Tuning an antibody Fv against a bacterial PIN domain protein

The target is a bacterial PIN domain-containing protein: MKRVFLDANVLFTAAHNPSGKAALLMELAERVYWHLMTSELACEEARRNICIKFPDCLPRIEELCRSIHIVSHVHEMDCPLELPDKDKPIFMAAVQGRASHLLTGDLAHFGPFMNKASETQYIVIQTVSDFFLSFLSE

The starting binder is an antibody Fv: VH: QVQLVQSGAEVKKPGASVKVSCKGSGYSLTGSIIHWVRQAPGQRLEWIGEILVPRGIIRYNQKFKGRVTLTVDISASTAYMELSSLRSEDTAVYYCAREEVLNLSRYIWGQGTLVTVSS VL: DVVMTQSPLSLPVTPGEPASISCRSSQSLVSALGTNSLNWYLQKPGQSPQLLIYGATSRVSGVPDRFSGSGSGTDFTLKISRVEAEDVGVYYCMQYGQLPFTFGQGTKVEIK

The two are predicted to dock like this:
């Protein structure tokens, strides 16, 4: 069973784009093809961005964050990856939740780590699009 | 044009097995969830199970556990449903349906296969 | 198993008039993510079923806009605003929120 951790930008996209792949990811989780998780920090960041850019979608992001499993707060900040300080807690929450996958659209900071599970604690870091391509091609 | 073409009608005796095929025409079955559904005379539609292609993840209606086998031959673009230990109440039209994983609104059905179980 | 109950089971209609079909589930179909796991199908005479509405409210591309789905939780409705002759057949609701997926009894729509 895939255990899929969602970065804030995936939550953001799912909340305001109901026809996109991030929303489809949520629908297939309802069918128990994978389990979704995230963190309070990811939800807080997504909520802030929705409030700024798509305030009419606030009920949707609140519902997503209530329904997705929230990984317990990560106290330790020893991150093995070269990430900005704001992104380290996201990766470490995925480690704490024993995620098989971390999905993010942040190519600037996570791009160097995409599809390099042996370098990322055996967590496959992918975009939502690459996750679907990989899932369907196996 | 994308179609699902099912094998022809079958007449079986109680205790036998039947294997219904469902061939995708004009496309690969990769990226599909193939559902199997039946309708006995005068009864509602009944979901049998599904198989995710190519990963082979299978989910059943527990009513059929131990009697149903779902498989796919990807190179032949063909899905199969085998039902064993047939009983008269298994007389039904059996349908396959393809649901596209990347677009769940794209949902097509085969023409149906009548399976008659008579003693 | 989630029991799906349709009403009415037979619906004779005059062309050009509205029709309404009710579907009730024995358990809520609303997901924790706020979606409703309910499809509507039409099986025209001599044909296999075809999907009309998914997610309780979303019309499949190519389905006429006279068809609409509504409802949430346990109570769902399919409406045809102006019935046409090609709309005859048996309409089924189906839930996919819990295994096994289950169908309603069907509603036969016919021209009177």
């Amino acid at each position: 069973m895939k255990r899929v951790f969602l970065d804030a930008n995936v939550l953001f996209t799912a909340a305001h784009n109901p026809s996109g792949k991030a929303a489809l990811l949520m629908e297939l989780a309802e069918r128990v093809y994978w389990h979704l998780m995230t963190s309070e920090l990811a939800c807080e960041e997504a909520r802030r961005n929705i409030c700024i850019k798509f305030p009419d979608c606030l009920p949707r992001i609140e519902e997503l964050c209530r329904s997705i499993h929230i990984v317990s707060h990560v106290h330790e900040m020893d991150c093995p990856l070269e990430l900005p300080d704001k992104d380290k807690p996201i990766f470490m929450a995925a480690v704490q939740g024993r995620a098989s996958h971390l999905l993010t659209g942040d190519l600037a900071h996570f791009g160097p780590f995409m599809n390099k599970a042996s370098e990322t604690q055996y967590i496959v870091i992918q975009t939502v699009s690459d996750f679907f391509l990989s899932f369907l091609s196996e | 044009q994308v179609q699902l073409v099912q094998s022809g009608a079958e007449v079986k005796k109680p205790g036998a097995s039947v294997k219904v095929s469902c061939k995708g025409s004009g496309y690969s079955l990769t990226g599909s969830i193939i559902h199997w559904v039946r309708q006995a005379p005068g009864q509602r539609l009944e979901w049998i199970g599904e198989i995710l292609v190519p990963r082979g993840i299978i989910r059943y209606n527990q009513k059929f556990k131990g009697r149903v086998t779902l498989t796919v031959d990807i190179s032949a673009s063909t899905a199969y449903m085998e039902l064993s230990s047939l009983r008269s109440e298994d007389t039904a039209v059996y349908y396959c349906a393809r649901e596209e994983v990347l677009n769940l609104s794209r949902y097509i059905w085969g023409q149906g296969t009548l399976v008659t179980v008579s003693s | 198993d989630v029991v799906m109950t349709q009403s009415p089971l037979s619906l004779p209609v005059t062309p050009g008039e509205p029709a309404s079909i009710s579907c009730r589930s024995s358990q809520s179909l609303v997901s924790a993510l706020g979606t409703n796991s309910l499809n509507w199908y039409l099986q025209k005479p001599g044909q296999s079923p075809q999907l009309l509405i998914y997610g309780a409210t979303s019309r499949v591309s190519g389905v006429p806009d006279r068809f609409s789905g509504s409802g949430s939780g346990t109570d769902f409705t399919l409406k045809i605003s102006r019935v046409e002759a090609e709309d005859v057949g048996v309409y089924y609701c189906m839930q996919y929120g819990q295994l096994p997926f289950t169908f309603g009894q069907g509603t036969k729509v016919e021209i009177k």

Binder residues are marked HC (heavy chain) or LC (light chain) and numbered sequentially along each chain; unmarked residues belong to the target. All structures and outcomes here are computed predictions, with no experimental confirmation.

The site has a polar stretch around Glu27, Glu30 and Arg31, beside a hydrophobic surface formed by Tyr33, Phe132, Phe135 and Leu136. The HC loops cover that surface, HC Glu99 forms a salt bridge with Arg31, and LC Leu33 rests against Met26 and Leu64. Each round starts from the best design so far, called the baseline.

Round 1 makes the change LC p.Leu99Tyr in CDR-L3, where the leucine has no lasting contact with the target. It is predicted to strengthen binding greatly and becomes the baseline. The tyrosine lies against Arg31 and hydrogen-bonds to it, while HC Glu50 gains a salt bridge to Arg31, and HC Arg55 and HC Arg59 gain bonds to the target backbone. A longer side chain with a polar tip probably reaches what leucine cannot.

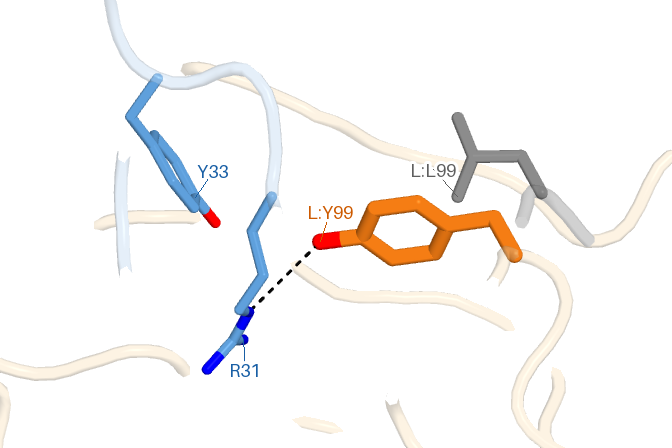
LC p.Leu99Tyr near Arg31 and Tyr33, with the old side chain gray, the new one orange and target residues blue. These views use one predicted model apiece and draw its polar contacts as dashes; a bond that most other predictions lack is treated as absent in the text.

Round 2 tries HC p.Ile33Tyr/p.Leu52Glu, in CDR-H1 and CDR-H2. Both original residues touch Tyr33, and the leucine also meets Phe135. The pair is expected to reduce affinity sharply. No reliable binding arrangement emerges; added bulk or charge could disturb this hydrophobic patch, but their effects cannot be separated.

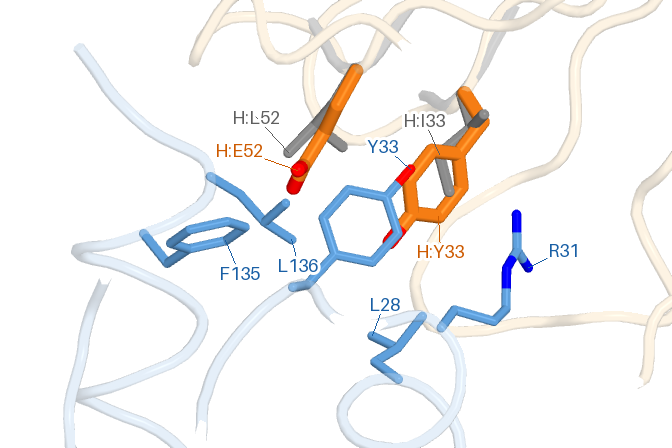
HC p.Ile33Tyr/p.Leu52Glu laid onto the earlier design's pose, with Leu28, Arg31, Tyr33, Phe135 and Leu136.

Round 3, HC p.Ile33Leu, replaces the isoleucine against Tyr33 with its isomer. This is predicted to be highly damaging. Leucine still touches Tyr33, but hydrogen bonds from HC Arg55 to Ser134 and LC Tyr99 to Arg31 disappear. Isoleucine's branching may help seat the surrounding loops.

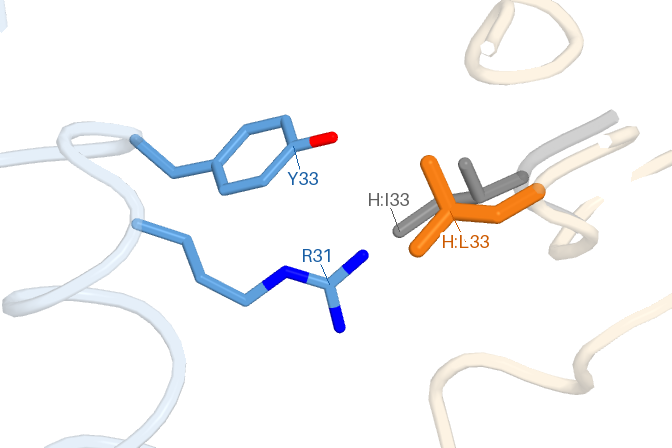
HC p.Ile33Leu beside Arg31 and Tyr33.

Round 4 introduces LC p.Phe101Leu in CDR-L3, where the ring only grazes Arg31. Binding is predicted to weaken. Leucine makes no stable target contact, and HC Arg55 loses its bond to Ser134. These small differences do not clearly explain the result.

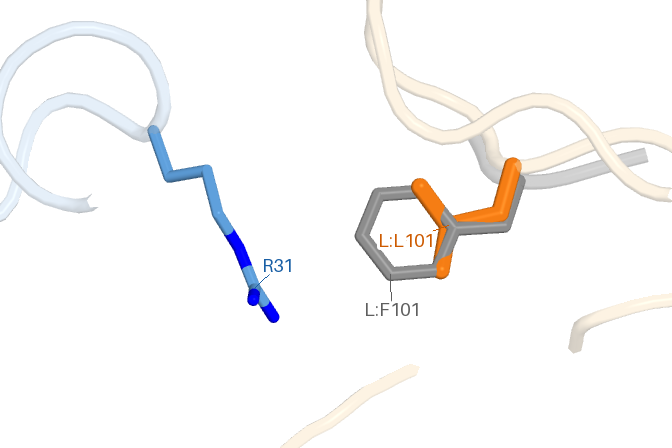
LC p.Phe101Leu beside Arg31.

Round 5 tests HC p.Leu52Thr, at the leucine touching Tyr33 and Phe135. It is expected to reduce affinity substantially. The variant cannot be placed on the target with confidence, but a shorter, more polar side chain plausibly covers these aromatic rings poorly.

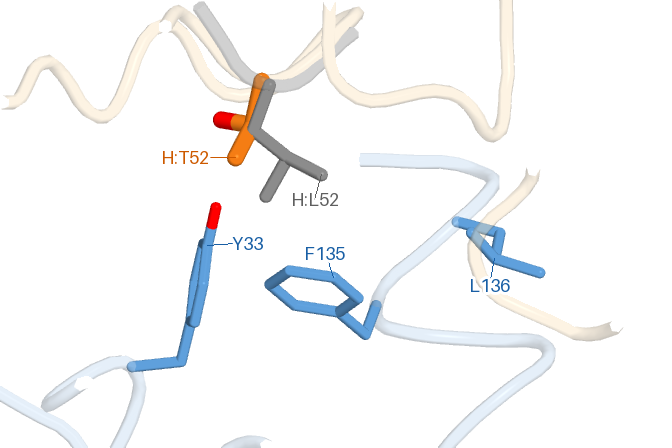
HC p.Leu52Thr with Tyr33, Phe135 and Leu136.

Round 6 makes HC p.Arg55Pro in CDR-H2. The arginine leans on Phe135 and bonds to the backbone of Ser134 and Phe135, with its positive charge near that of Lys2. The change is predicted to weaken binding greatly. Proline still touches Phe135 but forms neither bond, and HC Ile57 loses contact with Phe135. Its short, rigid ring may distort the loop.

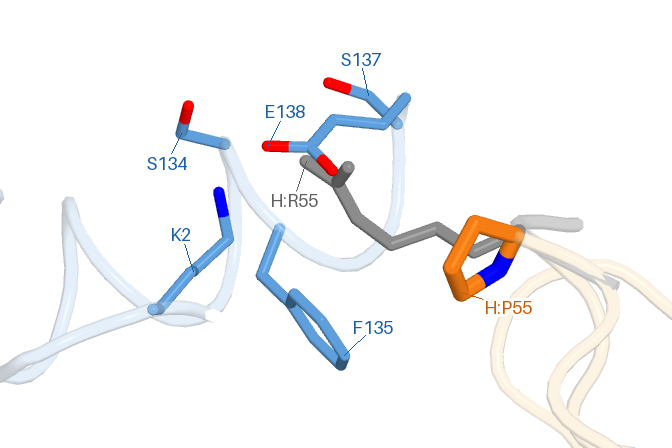
HC p.Arg55Pro with Lys2, Ser134, Phe135, Ser137 and Glu138.

Round 7 combines LC p.Ser31Thr/p.Gly97Lys. The CDR-L1 serine only brushes Glu30, and the CDR-L3 glycine has no consistent contact. The pair is expected to enhance affinity and is carried forward. Threonine nestles against Glu30 and lysine forms a salt bridge with it, although hydrogen bonds from LC Leu33 to Arg60 and LC Tyr99 to Arg31 are lost. Engaging Glu30 probably outweighs those losses, but neither change can be credited alone.

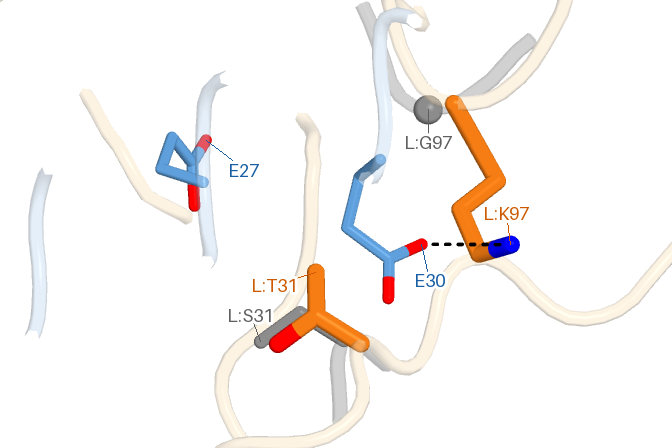
LC p.Ser31Thr/p.Gly97Lys with Glu27 and Glu30.

Round 8 tries HC p.Glu50Tyr, at a CDR-H2 glutamate that pairs with Arg31 and hydrogen-bonds to Tyr33. It is predicted to be damaging. The new ring touches and bonds to Tyr33, and LC Tyr99 gains a bond to the Arg31 backbone, but the salt bridge goes, as does LC Phe101's contact with Arg31. Extra bulk beside Arg31 may matter as much as the missing charge.

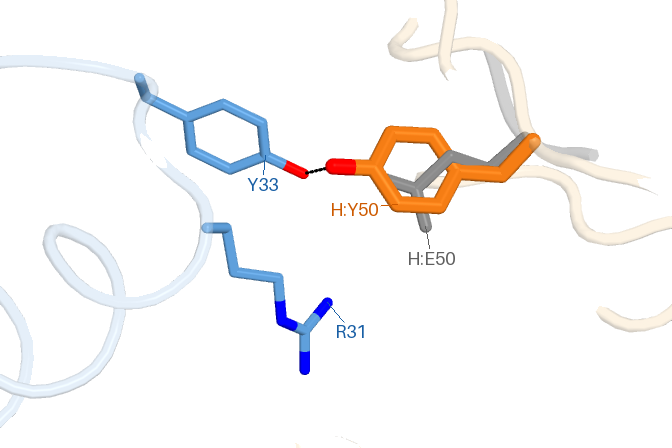
HC p.Glu50Tyr with Arg31 and Tyr33.

Round 9 makes HC p.Thr30Ala/LC p.Phe101Gln. The CDR-H1 threonine skims Leu136, while the phenylalanine now rests on Arg31. The pair is predicted to be tolerated, without gain, so the baseline stands. Neither new residue holds a target contact, and HC Glu50 loses its salt bridge. These contacts seem dispensable here, though one change could mask the other.

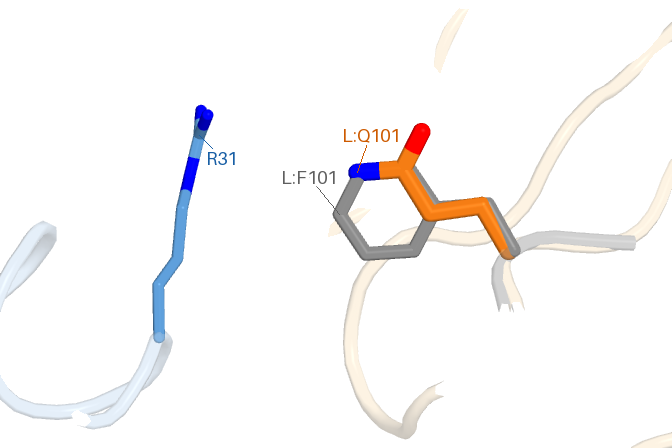
LC p.Phe101Gln beside Arg31.

Round 10 introduces HC p.Pro54Phe in CDR-H2, where proline meets Leu136 and Glu138. This is expected to reduce affinity. Phenylalanine touches Ser137 and Glu138, and HC Ile57 parts from Phe135. Exchanging hydrophobic partners for the polar end of the target chain is probably a poor trade.

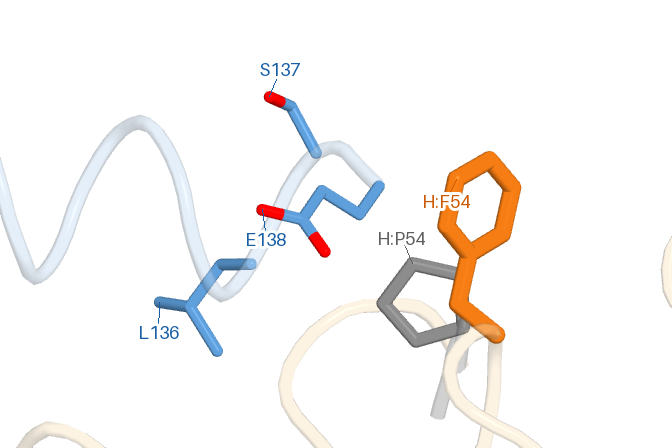
HC p.Pro54Phe with Leu136, Ser137 and Glu138.

Round 11 tests LC p.Thr31Tyr, at the threonine against Glu30. Binding is predicted to weaken severely. Tyrosine contacts Met26, Glu27 and Glu30 and bonds to the backbone of Met26 and Glu27, yet LC Ala32 loses its backbone bond to Glu30. The large ring may displace the loop: more contacts need not mean a better fit.

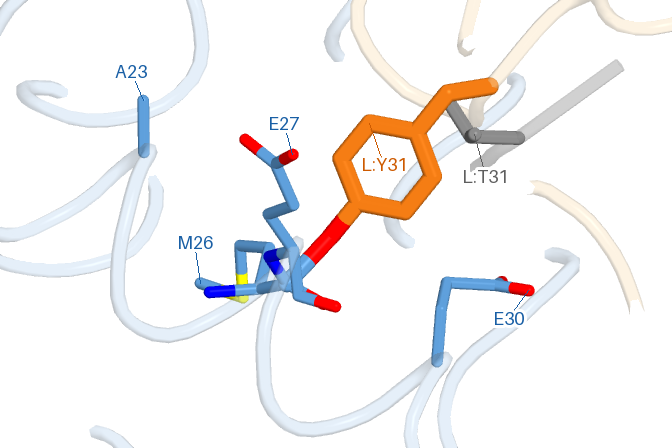
LC p.Thr31Tyr with Ala23, Met26, Glu27 and Glu30.

Round 12, HC p.Arg59Glu, reverses the charge of a CDR-H2 residue bonded to the backbone of Arg31 and Val32. Affinity is expected to stay about level, and the change is not kept. Glutamate has no steady partner, and the HC Glu50 salt bridge and LC Ala32 bond vanish. A new bond from LC Tyr99 to the Arg31 backbone may partly compensate.

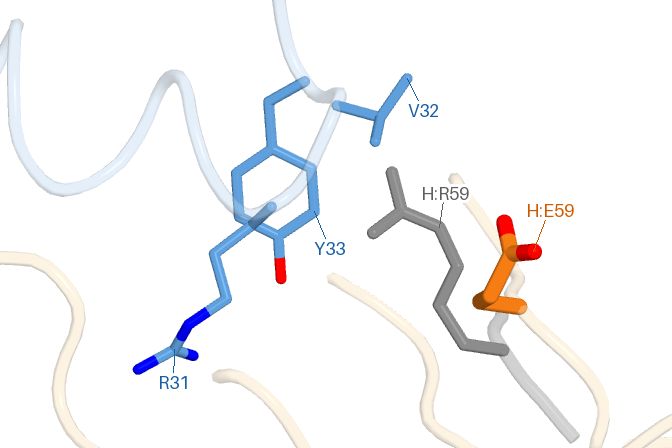
HC p.Arg59Glu with Arg31, Val32 and Tyr33.

Round 13 makes LC p.Ala32Val in CDR-L1, where the alanine's backbone bonds to Glu30. It is predicted to be tolerated, leaving the baseline in place. Valine keeps that bond and touches Glu30, Leu64 and Ser67, and LC Leu33 regains its bond to Arg60. The contacts do not explain why no benefit follows.

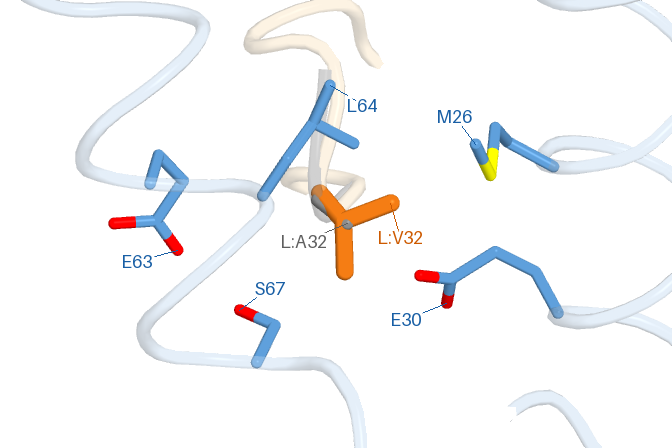
LC p.Ala32Val with Met26, Glu30, Glu63, Leu64 and Ser67.

Round 14 tries HC p.Leu52Tyr/LC p.Leu33Phe. The HC leucine touches Tyr33 and Phe135; the LC leucine touches Ala23, Met26 and Leu64. The pair is predicted to be very damaging. The modelled complex is too uncertain to assign contacts, and either ring might be too large for a space that suits leucine.

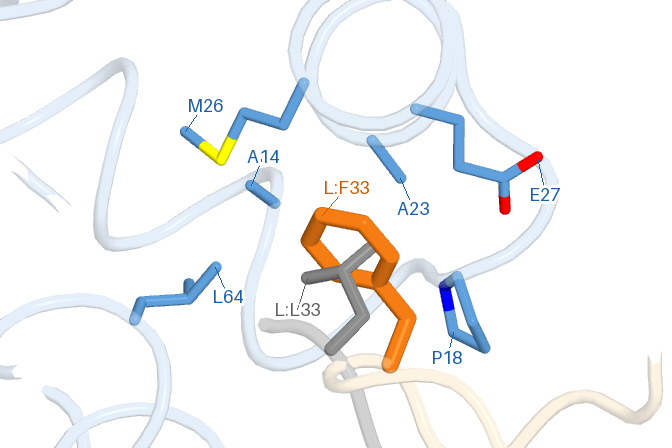
LC p.Leu33Phe with Ala14, Pro18, Ala23, Met26, Glu27 and Leu64.

Round 15 introduces HC p.Arg55Leu. The arginine still sits near Lys2, touching Phe135 and bonding to its backbone. The change is predicted to be advantageous and joins the baseline. Leucine fits against Lys2, Trp34 and Phe135. Nearby, HC Glu50, HC Pro54 and HC Val101 gain packing with Tyr33, Phe135 and Phe132, respectively, while HC Glu50 loses its salt bridge and HC Leu52 and HC Ile57 leave Phe135. Leucine probably relieves charge repulsion while offering reach and flexibility that proline lacks.

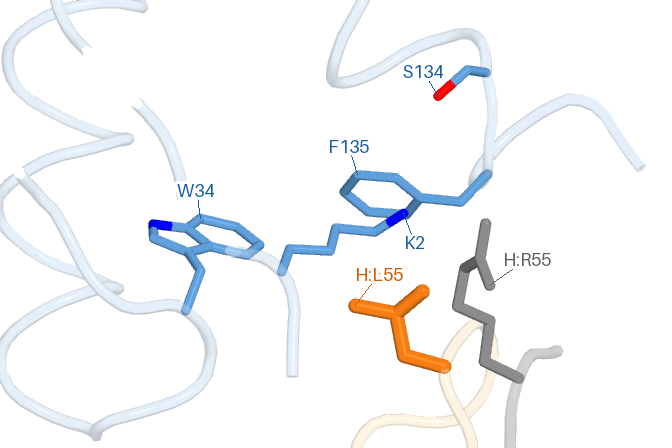
HC p.Arg55Leu with Lys2, Trp34, Ser134 and Phe135.

Round 16 tests LC p.Tyr99Lys. In this baseline, the tyrosine lies along Arg31 and bonds to its backbone. Predicted binding is essentially unchanged, and tyrosine stays. Lysine preserves the backbone bond, suggesting that reach and a hydrogen-bond donor matter more here than an aromatic ring.

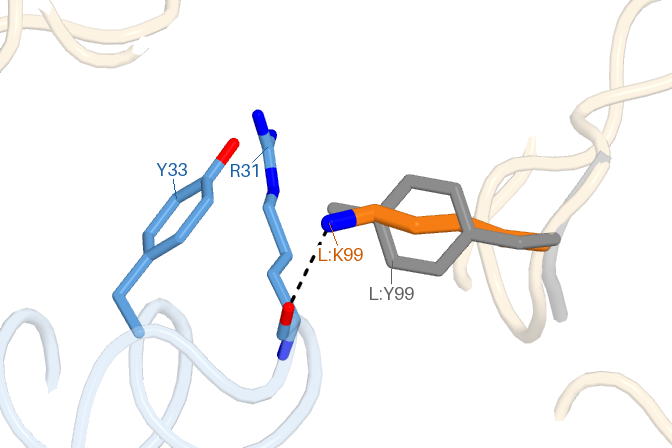
LC p.Tyr99Lys with Arg31 and Tyr33.

Round 17 makes HC p.Leu102Trp in CDR-H3, where leucine contacts Phe132 and Leu136. It is expected to reduce affinity greatly. Tryptophan keeps those partners and adds Lys21 and Leu133, but HC Pro54 and HC Val101 lose Leu136, and LC Tyr99 loses its bond to Arg31. The bulky ring may push neighbouring loops out of place.

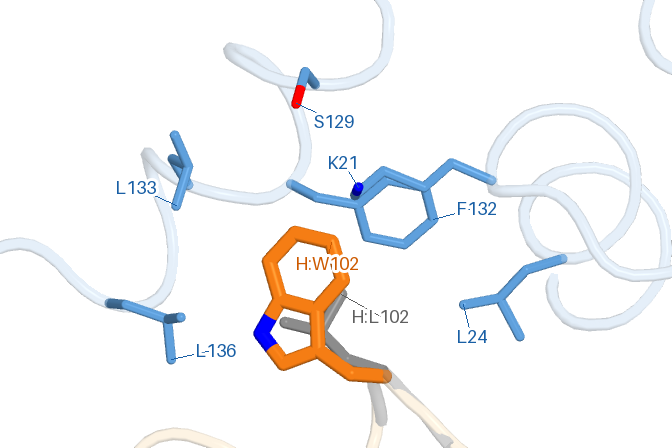
HC p.Leu102Trp with Lys21, Leu24, Ser129, Phe132, Leu133 and Leu136.

The best design is that of round 15, carrying HC p.Arg55Leu and LC p.Ser31Thr/p.Gly97Lys/p.Leu99Tyr. Together these are predicted to strengthen binding greatly over the start, with a confidently modelled interface.

Its sequence is: VH: QVQLVQSGAEVKKPGASVKVSCKGSGYSLTGSIIHWVRQAPGQRLEWIGEILVPLGIIRYNQKFKGRVTLTVDISASTAYMELSSLRSEDTAVYYCAREEVLNLSRYIWGQGTLVTVSS VL: DVVMTQSPLSLPVTPGEPASISCRSSQSLVTALGTNSLNWYLQKPGQSPQLLIYGATSRVSGVPDRFSGSGSGTDFTLKISRVEAEDVGVYYCMQYKQYPFTFGQGTKVEIK

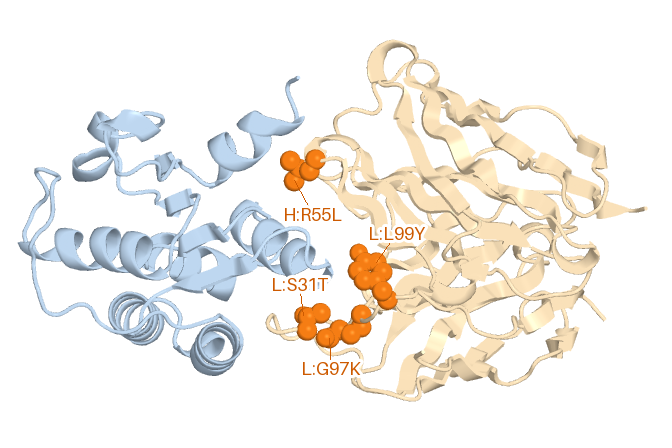
The final complex, with the target pale blue, the binder pale orange and side chains that differ from the start as orange spheres.

On the target's hydrophobic surface, the predictions favor closely fitting aliphatic side chains: HC Ile33 and HC Leu52 against Tyr33, HC Pro54 and HC Leu102 around Leu136, and an uncharged HC Leu55 beside Lys2 and Phe135. Along the polar stretch, they favor LC Thr31 together with LC Lys97 at Glu30, and a long hydrogen-bond donor, tyrosine or lysine, at LC position 99 facing Arg31. Glutamate is preferred to tyrosine at HC position 50. The salt bridge from HC Glu99 to Arg31 is present in both the starting and final designs, though no round tests it.

The predictions leave some freedom at HC position 59 and LC position 32. They argue against polar replacements for HC Leu52, altered branching at HC Ile33, proline at HC position 55, leucine at LC position 101, and large aromatic rings at HC positions 54 and 102 or LC position 31, even where those rings add contacts.